Designing a minibinder against a Fusobacteriaceae DNA polymerase beta domain protein

The site on this DNA polymerase beta domain protein from Fusobacteriaceae posed a mixed chemical problem. Aromatic and aliphatic side chains lay among lysines and aspartates, so a binder had to cover greasy surface without stranding charged groups away from water.

Target sequence: MTLETFKNILIAENIFEKYKIDKIGIFGSTARGEDGKDIDVLVEDTDYKKWINLKKEFEEKTNISLDIMIEKYANPIVLMRAKKEIVYVTKYS

Starting binder, 72 residues: SNLIEELKEKMSEEALEEIIEKFREFRADGGEEIDEDTIEFFLKNVAQANDFNEQFDEKVLEILKALLKELS

Modelled complex:
């Protein structure tokens, strides 16, 4: 799944409003423009129950793995690497 | 518990203590009730964010799940 397709699905399913998300950070192969079976995302909200529910819904609908990293719990080195290639998506962009 | 002693035989005590500390922080942020899906999410996301992801064999993972369920 490409970054553009991922964003279009998030908008079409009203994910930003449904889960009260201001932005989602995309990193890894999807941020580099690859079309794969895994999407790596960085989020800030520590309400992990909404992330569990989003992961389940997205994976069920798309059969694409959504790997969610919460910034507070992330390894600092992994976080630094992710932030160097991160692409933020919002409902407006 | 005997789960902690069993884990110490299979992984470093420092790594185990770090996982337990992070789990308590994770639980505190998310509220009272922790189910098995939440424990599995924690282990996958802590492992993805730390060096443990490649180090958890299936047996170690099962013991960790049992321990974190007991600590819930």
């Amino acid at each position: 799944m490409t970054l553009e397709t991922f964003k279009n699905i998030l908008i079409a399913e009203n994910i930003f409003e449904k889960y009260k998300i201001d932005k989602i950070g995309i990193f890894g192969s999807t941020a580099r423009g690859e079309d794969g079976k895994d999407i790596d995302v960085l989020v800030e909200d520590t309400d992990y129950k909404k992330w569990i529910n989003l992961k389940k819904e997205f994976e069920e609908k798309t059969n694409i793995s959504l790997d969610i990293m919460i910034e507070k719990y992330a390894n600092p080195i992994v976080l630094m690497r992710a932030k160097k290639e991160i692409v933020y998506v919002t409902k407006y962009s | 518990s005997n789960l902690i002693e069993e884990l110490k035989e299979k992984m470093s005590e420092e790594a185990l203590e770090e996982i337990i500390e992070k789990f308590r922080e994770f639980r505190a942020d998310g509220g009272e009730e922790i189910d098995e899906d939440t424990i599995e999410f924690f282990l996958k996301n802590v492992a993805q964010a730390n060096d443990f992801n490649e180090q958890f064999d299936e047996k170690v993972l099962e013991i960790l799940k049992a321990l974190l369920k007991e600590l819930s």

Structures and outcomes were computed, not measured, with each effect taken from a comparison of how predicted interfaces scored. Every trial was made on the baseline, the best design up to that point. The starting binder faced the target with its second and third helices.

Trial 1. Lys44 to Glu and Gln48 to Tyr in helix 3, with Phe52 to Pro in the following loop, scored above the starting design. Lys44 and Phe52 had lacked stable contacts, whereas Glu44 grazed target Lys55 and Pro52 rested on target Val78. The binder's Tyr48 lost the glutamine's faint contacts, including those with target Asp40 and Asp67. Better charge matching and new nonpolar packing may both have helped, though no swap was tested alone. All three were carried forward.

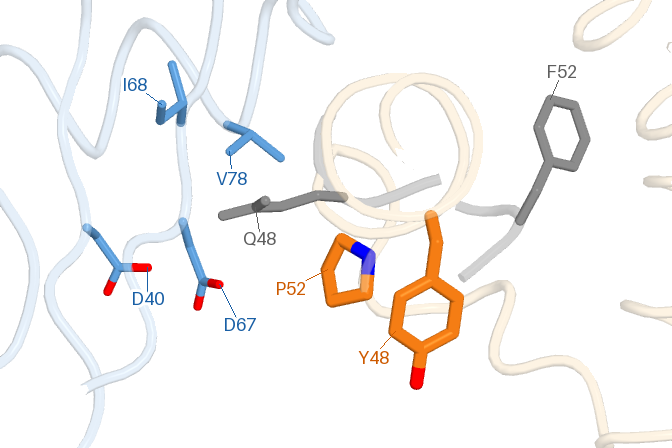
Gln48 to Tyr and Phe52 to Pro near target Asp40, Asp67, Ile68 and Val78, with old side chains gray, new ones orange and target residues blue. Each close-up shows one of several predicted models, with close polar atoms joined by dashes; the text counts only contacts that most of the models share.

Trial 2. Lys22 to His and Arg27 to Pro in helix 2, plus Val46 to Gln in helix 3, scored below the baseline. Lys22 had hydrogen-bonded to the backbone of target Tyr73, Val46 had leaned on that residue, and Arg27 had brushed target Tyr48. The variant could not be placed reliably, perhaps because proline disturbed the helix or Tyr73 lost its partners.

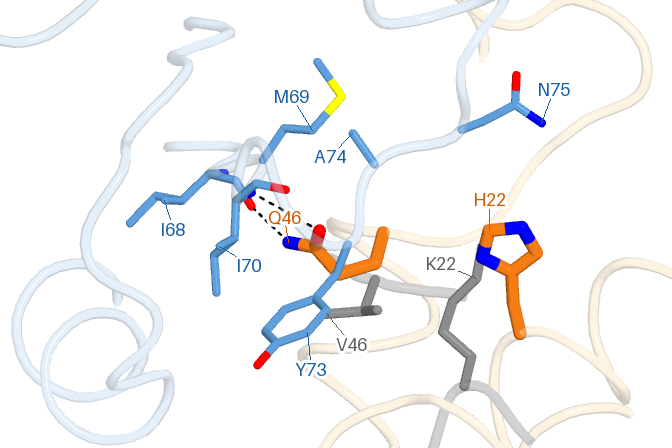
Val46 to Gln and Lys22 to His near target Ile70, Tyr73 and Ala74.

Trial 3. Phe41 to Leu, alone in helix 3, scored below the baseline. The ring had lain against target Trp51, Ile52, Lys55, Ile68 and Ile70, and without it no dependable binding mode emerged. Leucine is also hydrophobic, so this patch probably needed the size or flat face of phenylalanine.

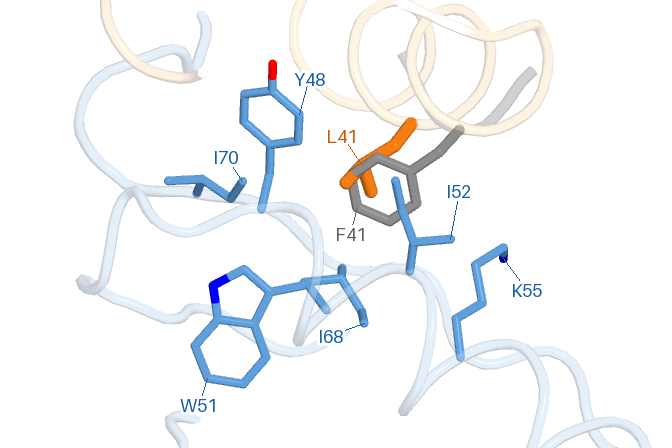
Phe41 to Leu among target Trp51, Ile52, Ile68 and Ile70.

Trial 4. Asp29 to Asn in helix 2, with Asp37 to Glu and Asn45 to Val in helix 3, fell far below the baseline. Asp29 and Asp37 had formed salt bridges with target Lys72 and Lys56 respectively, and Asn45 had touched target Lys55. Lost charge, altered reach or valine's poor fit in helices could each explain why the new complex was uncertain.

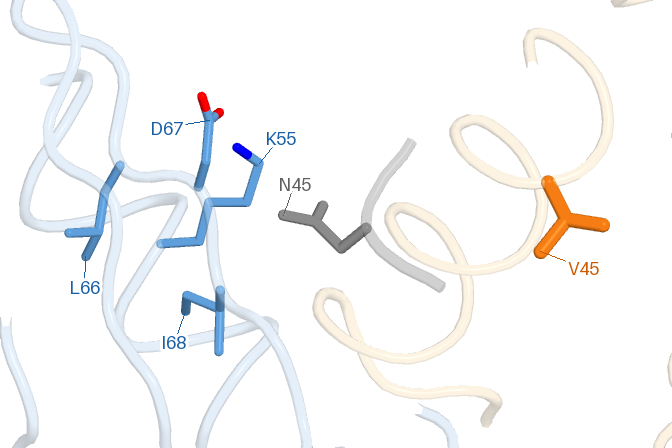
Asn45 to Val, laid onto the earlier design's pose, near target Lys55, Asp67 and Ile68.

Trial 5. With Phe26 to His in helix 2, the design scored below the baseline. Phe26 had nestled against target Tyr48 and Tyr73, while the histidine variant had no trustworthy placement. A smaller, more polar ring presumably suited these tyrosines less well.

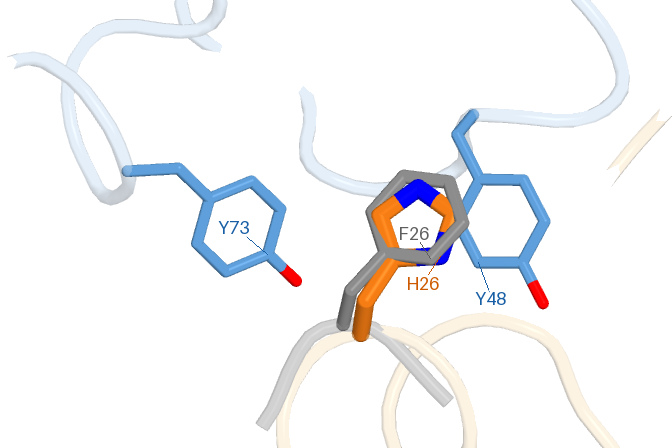
Phe26 to His beside target Tyr48 and Tyr73.

Trial 6. Lys22 to Tyr, Glu33 to Trp and Phe41 to Tyr together scored far below the baseline. Glu33, in a loop, had no lasting contact to lose, but Lys22 had bonded to target Tyr73 and Phe41 had covered the patch around target Trp51. The model found no convincing arrangement. A hydroxyl pushed into that nonpolar patch was one possible cause.

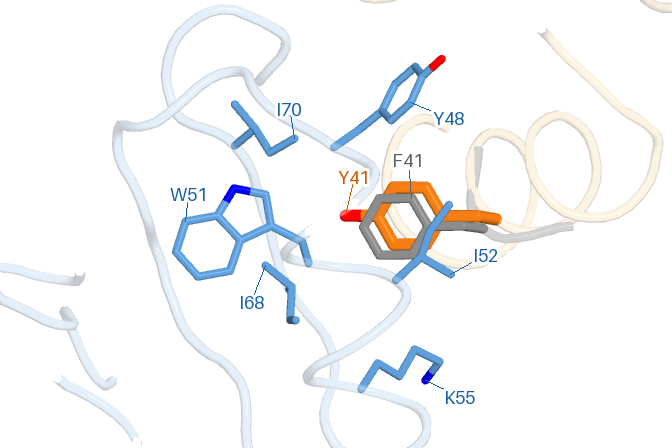
Phe41 to Tyr among target Trp51, Ile52, Ile68 and Ile70.

Trial 7. The pair Asp29 to Glu and Thr38 to Ile scored below the baseline. Besides its salt bridge, Asp29 had hydrogen-bonded to target Tyr73 and touched target Thr46. Thr38, in helix 3, had sat against target Tyr48 and Ile52. The variant's position was unresolved. Glutamate kept the charge, so its extra length or the bulkier isoleucine may have been responsible.

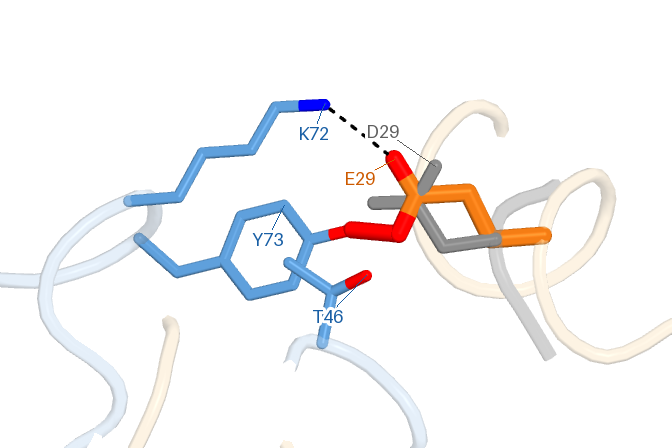
Asp29 to Glu near target Thr46, Lys72 and Tyr73.

Trial 8. Phe41 to Asp, Asn45 to Leu and Asn50 to Gln put the design below the baseline. Contacts at stake included those of Asn45 with target Lys55 and of the loop residue Asn50 with target Ala74 and Asn75. No reliable complex was predicted. Replacing the ring at 41 with a carboxylate, which is costly to bury, seemed the likeliest cause.

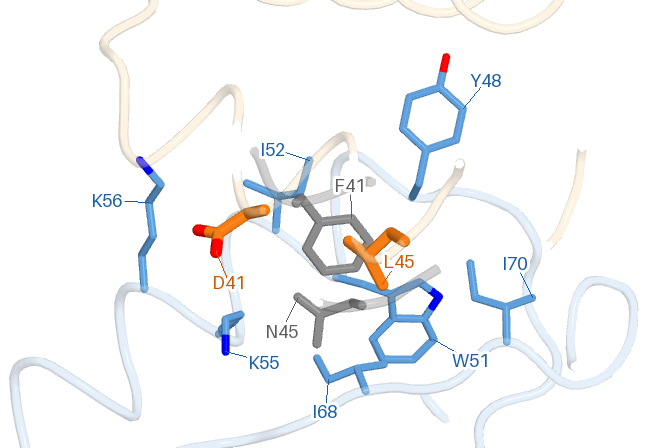
Phe41 to Asp and Asn45 to Leu near target Trp51, Ile52, Lys55 and Ile68.

Trial 9. Asp29 to Arg and Gly30 to Tyr, both in helix 2, scored far below the baseline. Asp29 had paired with target Lys72, and Gly30 had only skimmed target Tyr48. The pose became uncertain, possibly because arginine repelled the lysine or the added ring found too little room.

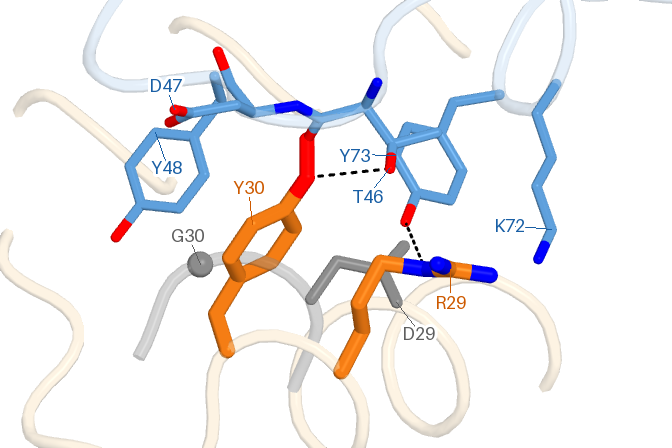
Asp29 to Arg and Gly30 to Tyr near target Tyr48, Lys72 and Tyr73.

Trial 10. On its own, Phe26 to Asn scored far below the baseline. A small amide replaced the ring that had met target Tyr48 and Tyr73, and the binder had no clear placement. The drop exceeded that with histidine, suggesting that both size and nonpolar surface counted here.

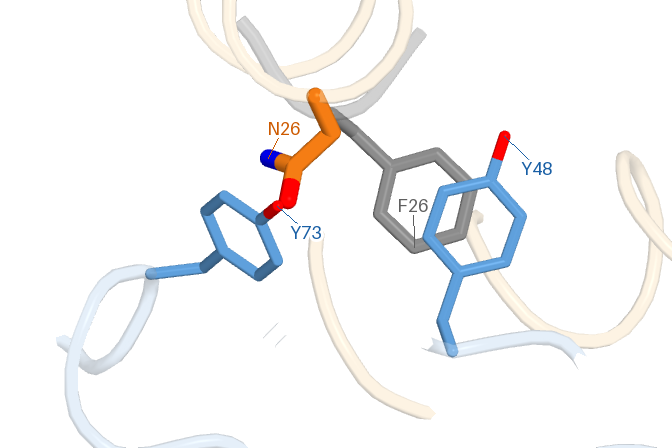
Phe26 to Asn, laid onto the earlier design's pose, beside target Tyr48 and Tyr73.

Trial 11. Combining Glu25 to Lys with Asp29 to Glu in helix 2 gave a design that scored below the baseline. Both original acids had contacted target Lys72 and Tyr73, and the new contacts could not be established. Lys25 may have repelled Lys72, although Glu29, shared with trial 7, was also suspect.

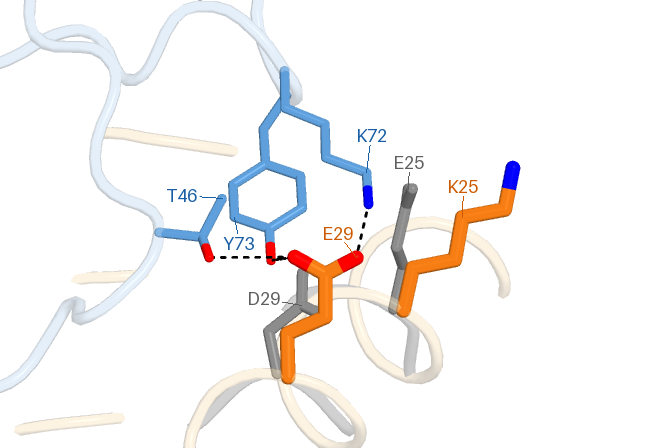
Asp29 to Glu and Glu25 to Lys near target Thr46, Lys72 and Tyr73.

Trial 12. Phe26 to Met, Phe41 to Ser and Glu44 to Gln landed far below the baseline. These swaps removed the rings facing the target's tyrosines and Trp51 patch, along with the charge near target Lys55. The lack of a credible pose fitted the single swaps at 26 and 41, but methionine could not be judged separately.

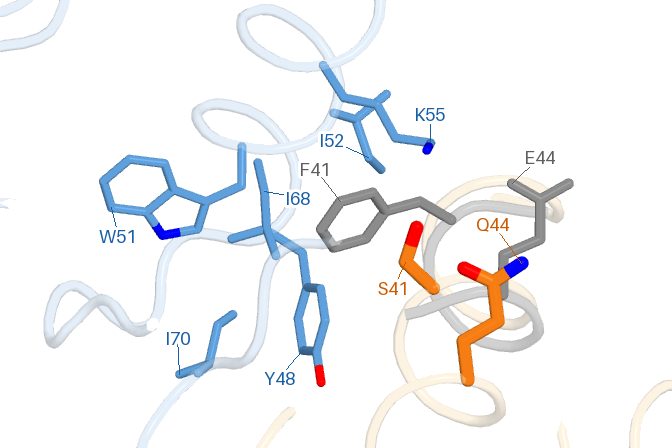
Phe41 to Ser and Glu44 to Gln near target Trp51, Ile52 and Lys55.

Trial 13. Glu25 to Gln, Gly30 to Met and Asn45 to Tyr scored far below the baseline. An acid beside target Lys72 was neutralized, and bulk was added where Gly30 had approached target Tyr48 and Asn45 had met target Lys55. Crowding was plausible, but the predicted complex was too doubtful to show it.

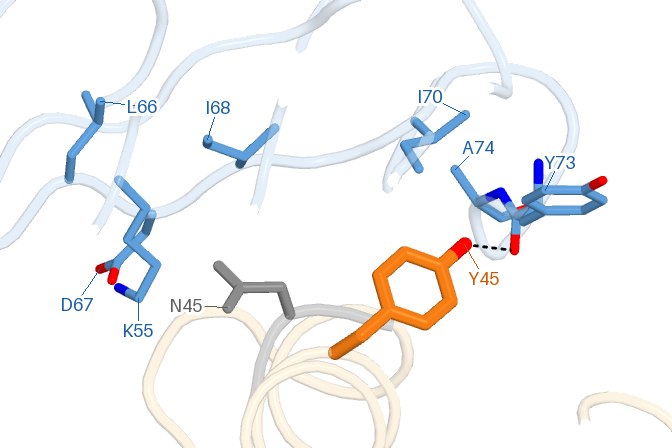
Asn45 to Tyr near target Lys55, Ile68, Ile70 and Tyr73.

Trial 14. Asn45 to Gln and Ala49 to Met, both in helix 3, scored above the baseline. Where Asn45 had touched target Lys55, the longer Gln45 hydrogen-bonded to the backbone of target Ile68 and Ile70, apparently reaching free polar groups on that strand. Ala49 had held no steady contact, but Met49 lay on target Tyr73 and made a backbone hydrogen bond to target Asn75. The binder's Glu44 also gained a salt bridge with Lys55, while its Lys22 lost the bond to Tyr73. Both swaps were kept, with the credit undivided.

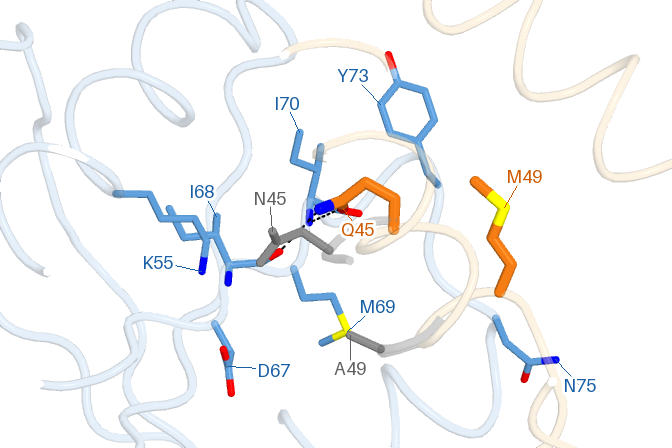
Asn45 to Gln and Ala49 to Met near target Ile68, Ile70, Tyr73 and Asn75.

Trial 15. Arg27 to Phe and Gly30 to Phe in helix 2 scored below the baseline. Both positions had only grazed target Tyr48. Now Phe27 pressed against it and Phe30 met target Lys49. However, the binder's Asp29 lost its links to target Thr46, Lys72 and Tyr73, and its Glu44 came close to the like charge of target Asp67. The added packing apparently did not repay these costs.

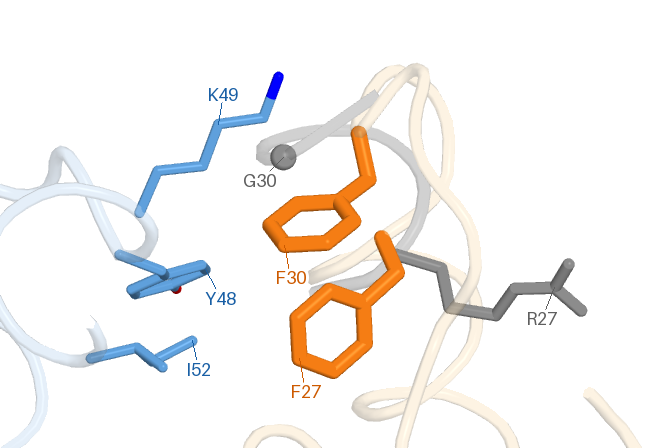
Gly30 to Phe and Arg27 to Phe near target Tyr48, Lys49 and Ile52, with the old binder laid onto the new pose.

Trial 16. Glu18 to Arg in helix 2 scored above the baseline and was retained. Neither side chain made a stable contact with the target. The binder's Tyr48 gained packing on target Val78, but the contacts did not explain how a remote charge reversal helped.

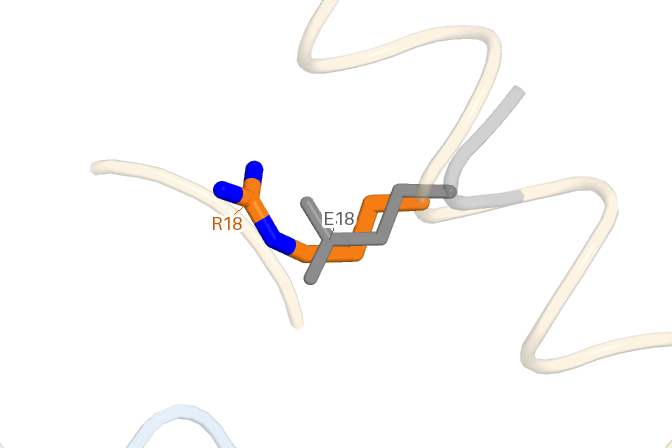
Glu18 to Arg, with no target residue close enough to be drawn.

Trial 17. Thr38 to Gln and Ala47 to Pro in helix 3, with Ser72 to Gln at the binder's end, scored above the baseline and were kept. Thr38 had touched target Tyr48 and hydrogen-bonded to target Lys49. Gln38 gave up that bond and spanned Tyr48 and target Ile52. Positions 47 and 72 had no steady contacts before or after. Glutamine's reach may have helped, but it was not isolated.

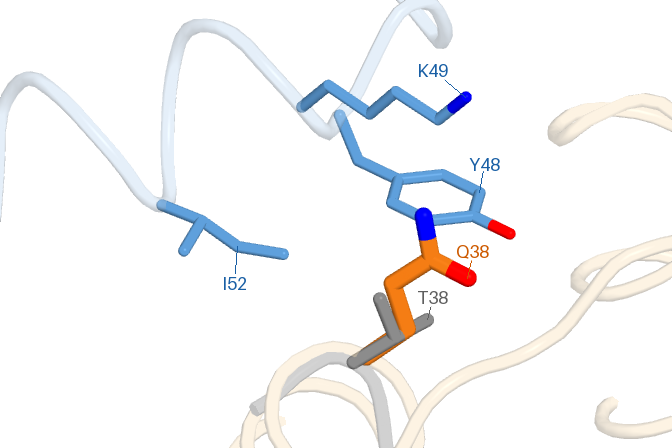
Thr38 to Gln near target Tyr48, Lys49 and Ile52.

The best design overall carried the swaps from trials 1, 14, 16 and 17. It scored far above the start, and its interface was predicted with confidence.

Final sequence: SNLIEELKEKMSEEALERIIEKFREFRADGGEEIDEDQIEFFLEQVPYMNDPNEQFDEKVLEILKALLKELQ

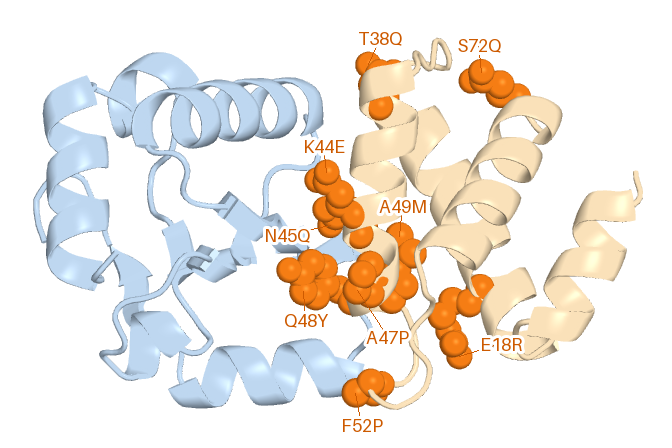
The whole final complex, with the target pale blue, the binder pale orange and side chains that differ from the start as orange spheres.

The predictions favored phenylalanine at binder position 26, against target Tyr48 and Tyr73, and at 41, on the patch formed by target Trp51, Ile52, Ile68 and Ile70. Single swaps supported both. Around these rings they favored binder Asp29, Asp37 and Glu44, paired with target Lys72, Lys56 and Lys55 respectively. Combined swaps also pointed to binder Gln45 for the strand backbone, Gln38 for target Tyr48 and Ile52, Met49 for target Tyr73, and Tyr48 and Pro52 for target Val78. The predictions disfavored smaller or more polar replacements for either phenylalanine and, less conclusively, any change to Asp29 or added bulk at binder position 30.